# Fitting a minibinder to a GreA/GreB C-terminal domain

A proline stands out in one loop of this target, its closed, nonpolar ring offering a small shelf for a binder's side chains. The target is a transcription elongation factor GreA/GreB C-terminal domain-containing protein from Bacteroidota, and the binder was an 86-residue miniprotein.

Target sequence: MKPIITRTDYDTLRNTIMFLPPMQKTKEVQLLFEELQSGDLISDSEIKPDVIRLNSYFEVEDEKTKKVLGYTITLPNDANLQEKKISVLSPLGIALIGFSEGMLVDCALPAGNKKLKILKVEN

Starting binder: GLLKTTEYLLENEDGVKLLVVVDIYDDPESGKYLAIASVRLVDDPESEVRFGVSKETREEAKEASFFFTLIDLDDLEVLYVYENDN

Predicted starting complex, target first:
Amino acid sequence: MKPIITRTDYDTLRNTIMFLPPMQKTKEVQLLFEELQSGDLISDSEIKPDVIRLNSYFEVEDEKTKKVLGYTITLPNDANLQEKKISVLSPLGIALIGFSEGMLVDCALPAGNKKLKILKVEN
Amino acid sequence: GLLKTTEYLLENEDGVKLLVVVDIYDDPESGKYLAIASVRLVDDPESEVRFGVSKETREEAKEASFFFTLIDLDDLEVLYVYENDN
């Protein structure tokens, strides 16, 4: 599956990743960057409102446990645990950016892949 | 430079054991602290996932790195903590 990314978000993410300290350029971040380079860019006006983008609020369901979690996906500097803002470069952010309501995505976590269903996206 | 390493041995509800290592660095140019967390299955080094974050204080960086590497949807129990200051 390829993510759908706006031109604005692509430029922002490219610059963010390019200026990350080397120690933060994990294999997961590098894979995300490669996916973004090969993905479908769309104009800000054409992207559908059900796509997770920078600053989207989303809700996901773990398909095994049926636990539901809600977060806002942000740039790393804006991430804040108490405000439920997660970095786009976190494992959950990487799995979700550019995907839409109703999709089932794999999130690579240390305890194994989790299947997450995207229940809701607010833009 | 490297200021502190903290190692956690964690266990989820299914009995799966995780090793988390958080390294904290200072960055004199920015005045911020960088935390690099790595999380892996104890029995599988290839399972390693790493995440880094910079924040204004050491505690913020540590908390943010721990949260962002532990988007494990299961509850985790801390079995052991080891700290090493440099």

Every structure and binding effect described here is a model's prediction, plausible but never measured.

That proline is the target's P110, and the starting binder covered it with V39, L41 and V49. Binder residues Y25, L34 and I36 gathered around target M23 and Q24, while F51 lay across target S87, L89 and S90. From the binder's helix, F67 reached target Y71 and L81, and F68 reached A79, I86 and S90. Each variant was built on the running best and compared with it.

## 1. Y25→R/D74→A

This pair came out behind the starting design in the prediction. Binder Y25, on the second strand, had rested against target M23, whereas loop residue D74 had no lasting contact. The variant could not be placed reliably on the target. Replacing an aromatic ring with a charge beside methionine is a plausible cause, though the mutations were not separated.

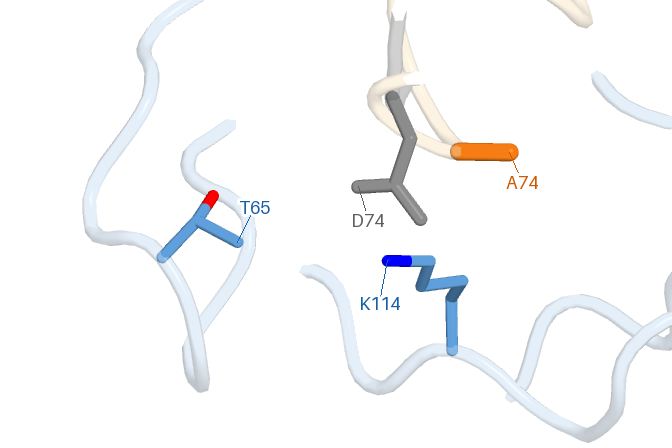
D74→A near target T65 and K114, with the old side chain in gray, the new one in orange and target residues in blue. Each close-up shows one of several predicted models, with close polar atoms joined by dashes; the text counts only contacts that most of the models share.

## 2. G52→S

On its own, G52→S was computed to be unfavorable. The glycine, on the binder's fourth strand, had only grazed target Q24, and with serine the binding mode became uncertain. Glycine may allow a closer approach here, but so faint a contact does little to explain the result.

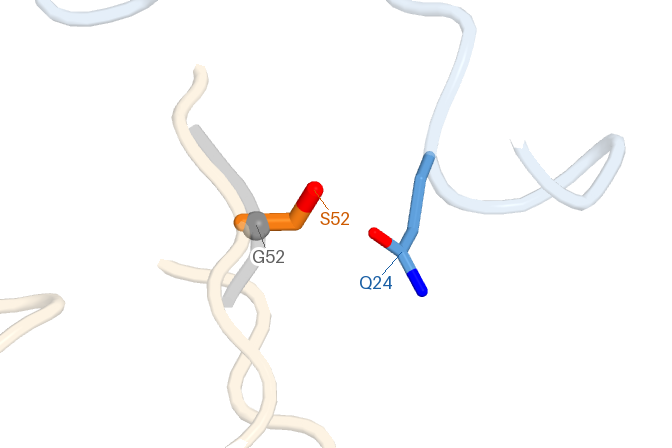
G52→S beside target Q24.

## 3. G52→N/F68→L/I71→R

The prediction put this variant far behind. Besides filling the space at binder G52, it shrank the helix residue that touched target A79, I86 and S90, and put a charge where loop residue I71 had met target L92 and L109. No dependable complex emerged. Arginine seems a poor partner for leucines, but any of the mutations could have contributed.

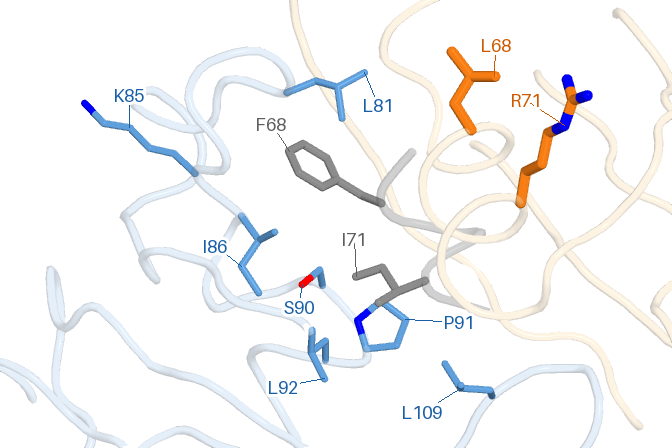
F68→L and I71→R laid onto the earlier design's pose, near target I86, S90, L92 and L109.

## 4. R50→W/F51→R/F68→R

These mutations were computed to be strongly unfavorable. On the binder's fourth strand, R50 had leaned on target T26, and F51 had covered S87, L89 and S90. The variant added bulk at position 50 and turned both F51 and F68 into arginines, leaving its placement unresolved. Burying charges against largely uncharged surface was probably costly.

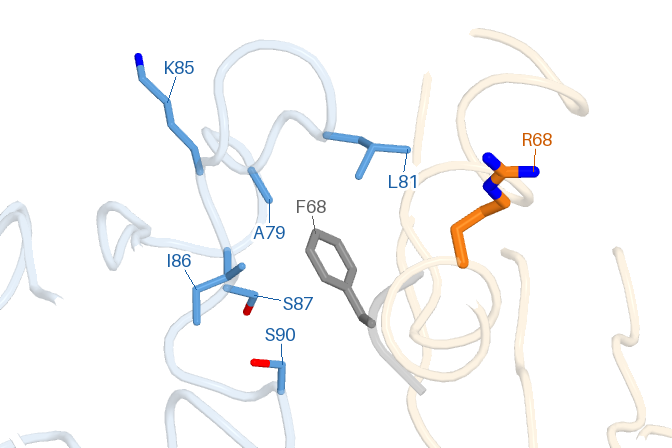
F68→R laid onto the earlier design's pose, near target A79, L81, I86 and S90.

## 5. E48→Q

E48→Q came out about level with the starting design. Binder E48, on the fourth strand, had made a backbone hydrogen bond with target K27, while glutamine merely brushed K27 and E28. Neither that bond nor the negative charge appeared essential, and the running best stayed unchanged.

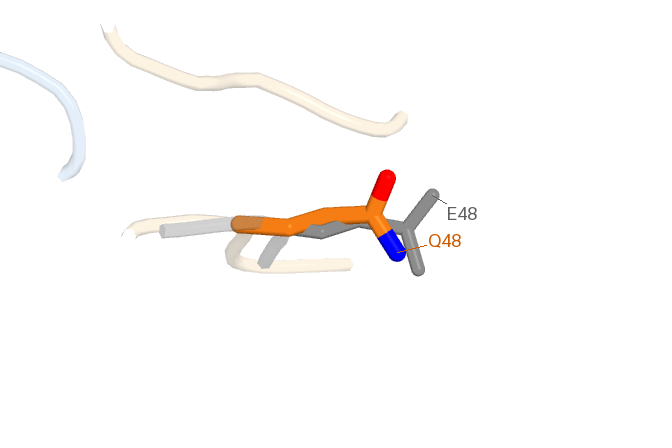
E48→Q, with no target residue close enough to be drawn.

## 6. A64→E/F68→S

With this pair, the binder came out ahead in the prediction. Both positions lie on its helix. A64 had made no sustained contact, but glutamate settled against target N80 and L81 and hydrogen-bonded to their backbone. Serine gave up phenylalanine's packing and only skimmed target L81, S90 and P91. A salt bridge from binder D14 to target K64 also disappeared.

A carboxylate is a good acceptor for exposed backbone NH groups, so the new bonds plausibly outweighed the losses. The smaller residue at 68 may also have let the helix settle. Both mutations were carried forward.

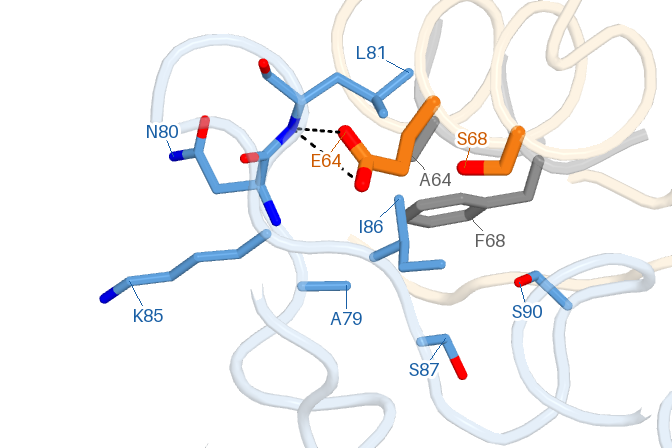
A64→E and F68→S near target A79, N80, L81, I86 and S90.

## 7. I36→V/S68→E

This variant fell behind the running best in the prediction. Shortening binder I36, on the third strand, left only a glancing touch on target M23. Meanwhile, E68 reached target I86, S87 and S90 and hydrogen-bonded to the S87 backbone. Those additions may not have repaid the looser fit at M23 or the cost of stripping water from a carboxylate.

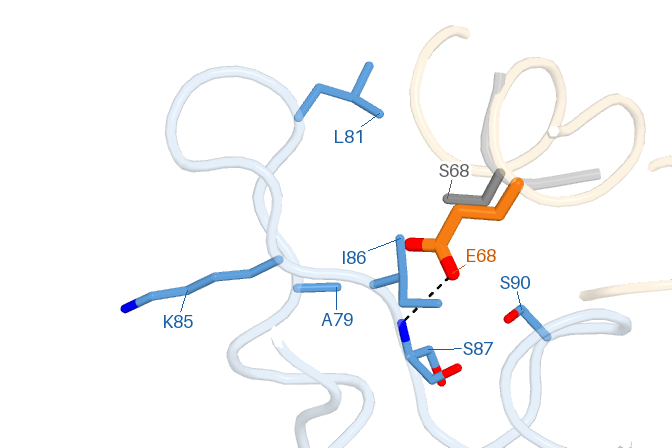
S68→E near target I86, S87 and S90.

## 8. D74→G

The computed effect of D74→G was roughly neutral. In the running best, this binder loop residue formed a salt bridge with target K114. Glycine abandoned it, while binder D72 picked up contact with target L69. Exposed salt bridges often contribute little because water competes for both charges, which may have been the case here. The mutation was not kept.

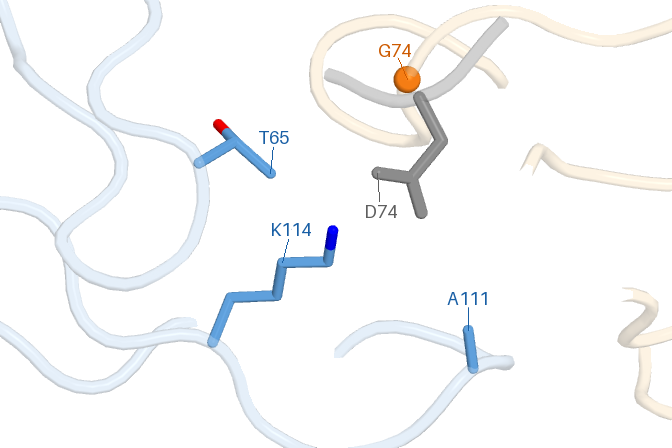
D74→G near target T65, A111 and K114.

## 9. L73→Y

L73→Y was computed to be favorable. The leucine, in a binder loop, had touched target L69, L109 and K114, whereas tyrosine lay against L109 and P110. Elsewhere, binder S47 came to rest on P110, and D72 gained a backbone hydrogen bond with target K114.

Aromatic rings stack well against proline, which may explain the gain, together with the neighboring adjustments. This single mutation joined the running best.

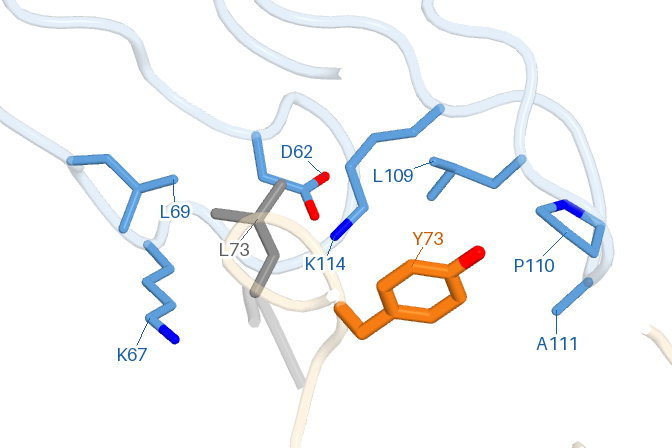
L73→Y among target L69, L109, P110 and K114.

## 10. S47→M/K55→Q/Y73→E

In the prediction, this trio landed far behind. Binder E73 lost tyrosine's hold on target L109 and P110, and M47 hardly reached P110. On the fourth strand, Q55 failed to keep lysine's hydrogen bond to the backbone of target A79. The binder's backbone bonds with target K27 and K114 vanished too, as did V49's contact with target E28. Glutamate seems ill suited to the nonpolar shelf, but the losses were spread widely.

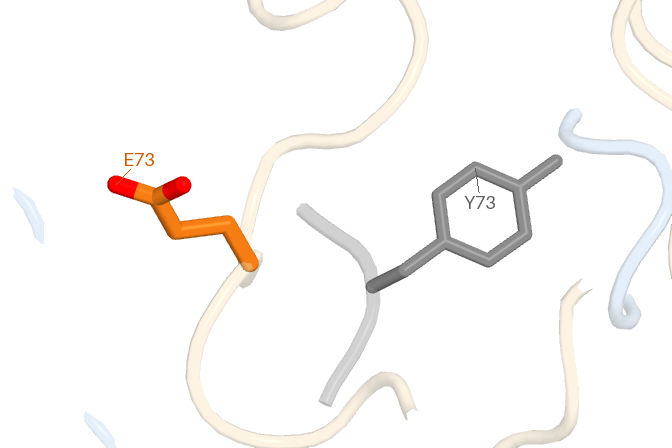
Y73→E with the old binder laid onto the new pose and no target residue close enough to be drawn.

## 11. V49→A/E64→Y

Together, these were computed to be highly unfavorable. Binder V49, on the fourth strand, had touched target E28 and P110, and E64 had bonded to the backbone of N80 and L81. The model could not settle on a bound arrangement. Alanine offers less packing surface and tyrosine cannot reproduce a carboxylate's bonding, so two attachment points probably weakened at once.

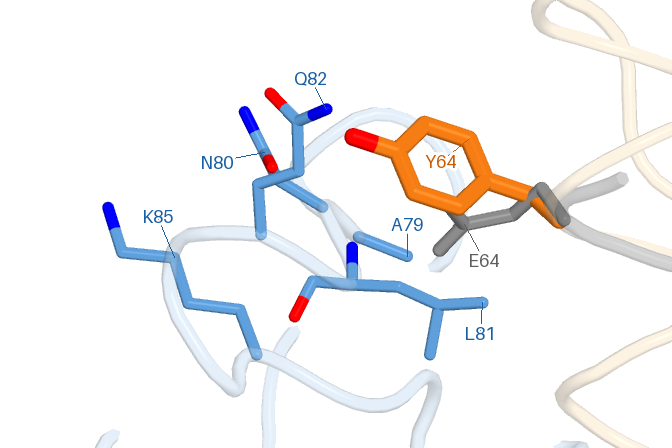
E64→Y near target N80, L81 and Q82.

## 12. K55→N/E64→R/S68→T

This combination came out well behind in the prediction, by a large margin. Binder K55 and E64 had both bonded to the target backbone along A79 to L81, with S68 in light contact nearby. The variant had no trustworthy placement. Asparagine may be too short to replace lysine, and arginine donates hydrogen bonds where glutamate accepted them. Threonine's share is unknown.

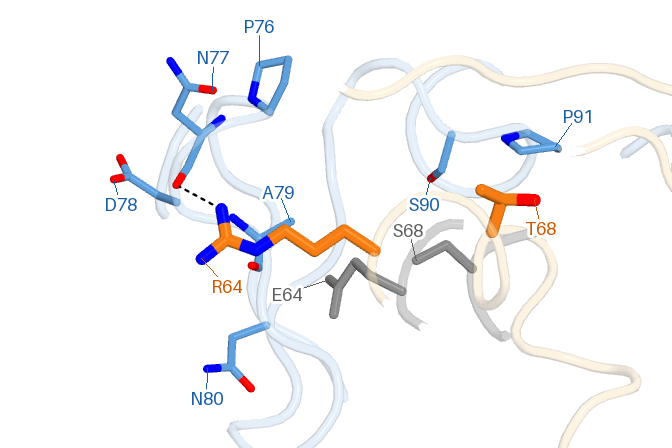
E64→R and S68→T near target A79, N80, S90 and P91.

## 13. L41→K/F51→M/S54→K

The computed effect here was very unfavorable. On the binder's sheet, L41 had covered target P110, F51 had spanned S87, L89, S90 and P91, and S54 had hydrogen-bonded to Q24. How the variant would bind was left unclear. Long, charged lysines probably fit poorly at these close contacts, and methionine lacks phenylalanine's flat face.

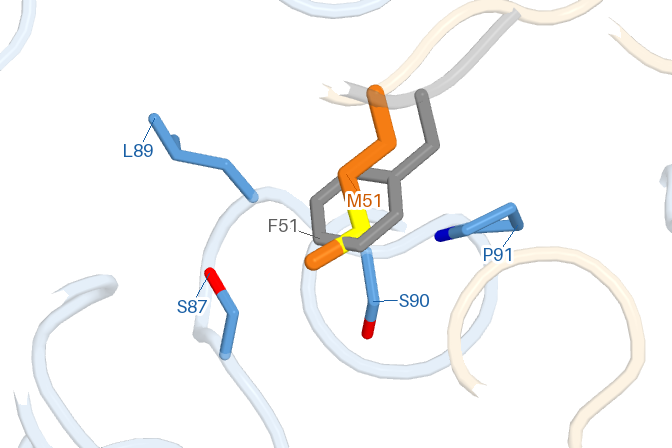
F51→M near target S87, L89, S90 and P91.

## 14. L34→I/S47→T/V53→I

These mutations brought the binder out ahead in the prediction. On its third strand, I34 kept leucine's contacts with target M23 and Q24 and added P21. T47 stayed on target P110, although binder V49 slipped off it. On the fourth strand, I53 extended valine's faint contact with target Q24 to P76 and A79.

The gain may reflect a snugger fit, and isoleucine also suits a strand better than leucine does. No mutation can be credited individually, and all three were carried forward.

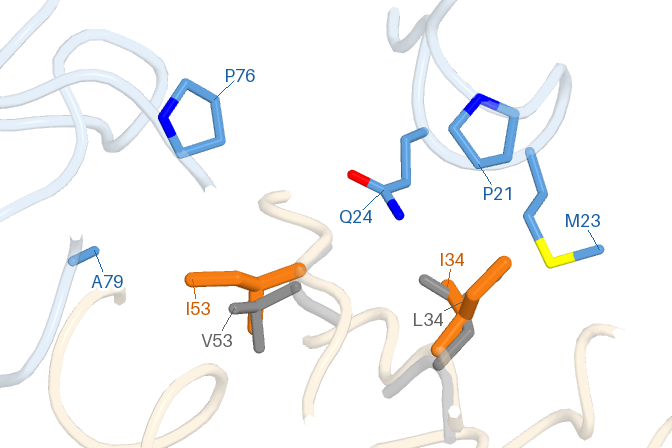
L34→I and V53→I near target P21, M23, Q24, P76 and A79.

## 15. R50→A/G52→S/E64→N

This variant trailed far behind in the prediction. Binder A50 scarcely touched target T26, and the shorter N64 kept a bond to the L81 backbone but lost N80. S52 hydrogen-bonded to target Q24, while binder S54 lost its own bond there, so serine may simply have displaced its neighbor.

Contacts with target P21 and K27 also went. New ones from binder residues 72 to 74, reaching target L109, A111 and K67, apparently did not compensate.

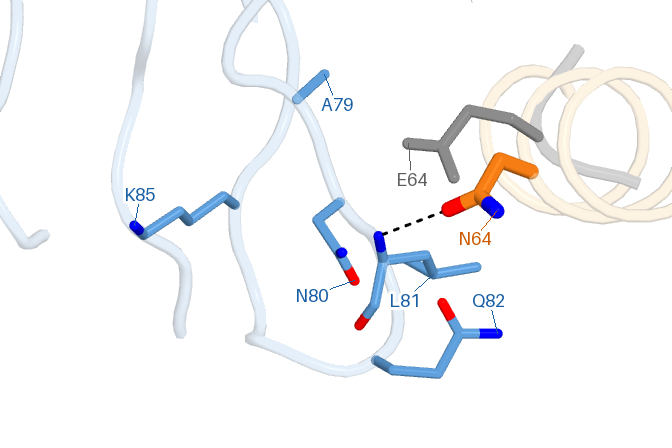
E64→N near target N80 and L81.

## 16. D27→L/E64→Q/F67→L

The model computed this set to be strongly unfavorable. On the binder's second strand, L27 lost aspartate's slight contact with target P21. On the helix, L67 sat more firmly against target L81 than phenylalanine had. Q64 bonded to target Q82 and the L81 backbone, but no longer to the N80 backbone.

Elsewhere, binder L18, V49 and E63 gained contacts, while T47 left target P110, E48 left K27 and V49 left E28. This reshuffling does not explain so large a drop, though a neutral amide may grip the backbone less well than a carboxylate.

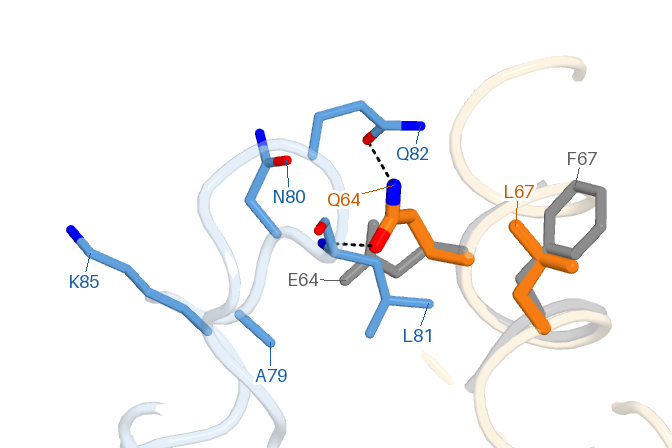
E64→Q and F67→L near target N80, L81 and Q82.

## 17. T47→P/F51→I/E64→A

This trio came out behind in the prediction. Binder P47 let go of target P110, I51 retained only L89 from phenylalanine's broad footprint, and A64 touched A79 without hydrogen bonding.

The binder shifted, bringing L18 and V49 onto target P110 and giving R50 a backbone bond with T26. It also lost contacts with target Q24 and E28. The smaller side chains probably held the original arrangement less well.

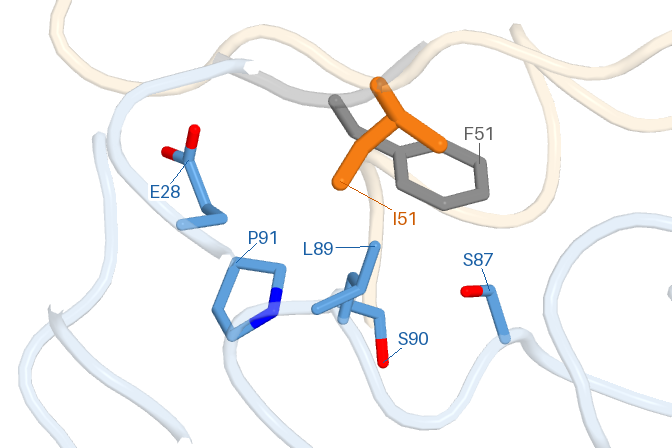
F51→I near target S87, L89, S90 and P91.

## The overall best

Variant 14 was the overall best, combining L34→I/S47→T/V53→I with the earlier A64→E/F68→S and L73→Y. It came out far ahead of the starting design in the prediction, with a confidently modelled interface.

Final binder: GLLKTTEYLLENEDGVKLLVVVDIYDDPESGKYIAIASVRLVDDPETEVRFGISKETREEAKEESFFSTLIDYDDLEVLYVYENDN

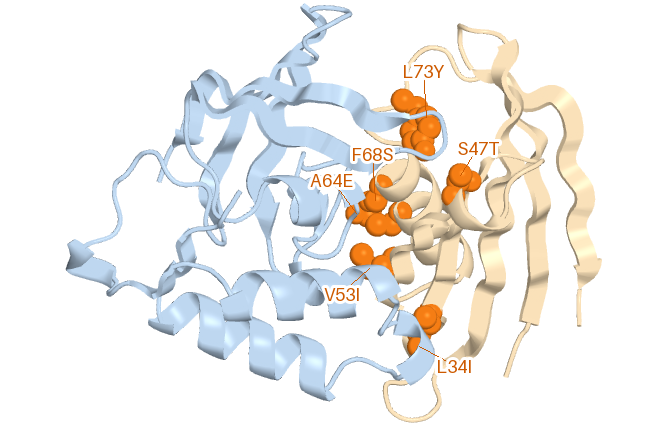
The final complex, with the target in pale blue, the binder in pale orange and side chains that differ from the start as orange spheres.

## What this target wants

The predictions favor nonpolar cover over target L109 and P110. Tyrosine at binder position 73 was the only improvement isolated to one mutation, and V39, L41 and T47 joined it around the proline.

They also favor glutamate at binder position 64, bonding to the backbone of target N80 and L81, paired with a small serine at 68. Every variant that replaced E64 fell behind, although each carried other mutations. Binder K55 added a bond to the neighboring A79 backbone.

Along the binder's sheet, the favored design had an aromatic F51 across target S87 and L89 to P91, and hydrophobic Y25, I34 and I36 around target M23. Glycine at binder position 52 and a small hydrogen-bonding S54 faced target Q24. The binder's charges at 48 and 74 appeared dispensable.

The predictions argue against putting charges on the nonpolar contacts, shrinking the side chains at binder positions 36, 49, 50 and 51, or enlarging G52. Apart from G52→S, those cautions rest on combined mutations and remain inferences.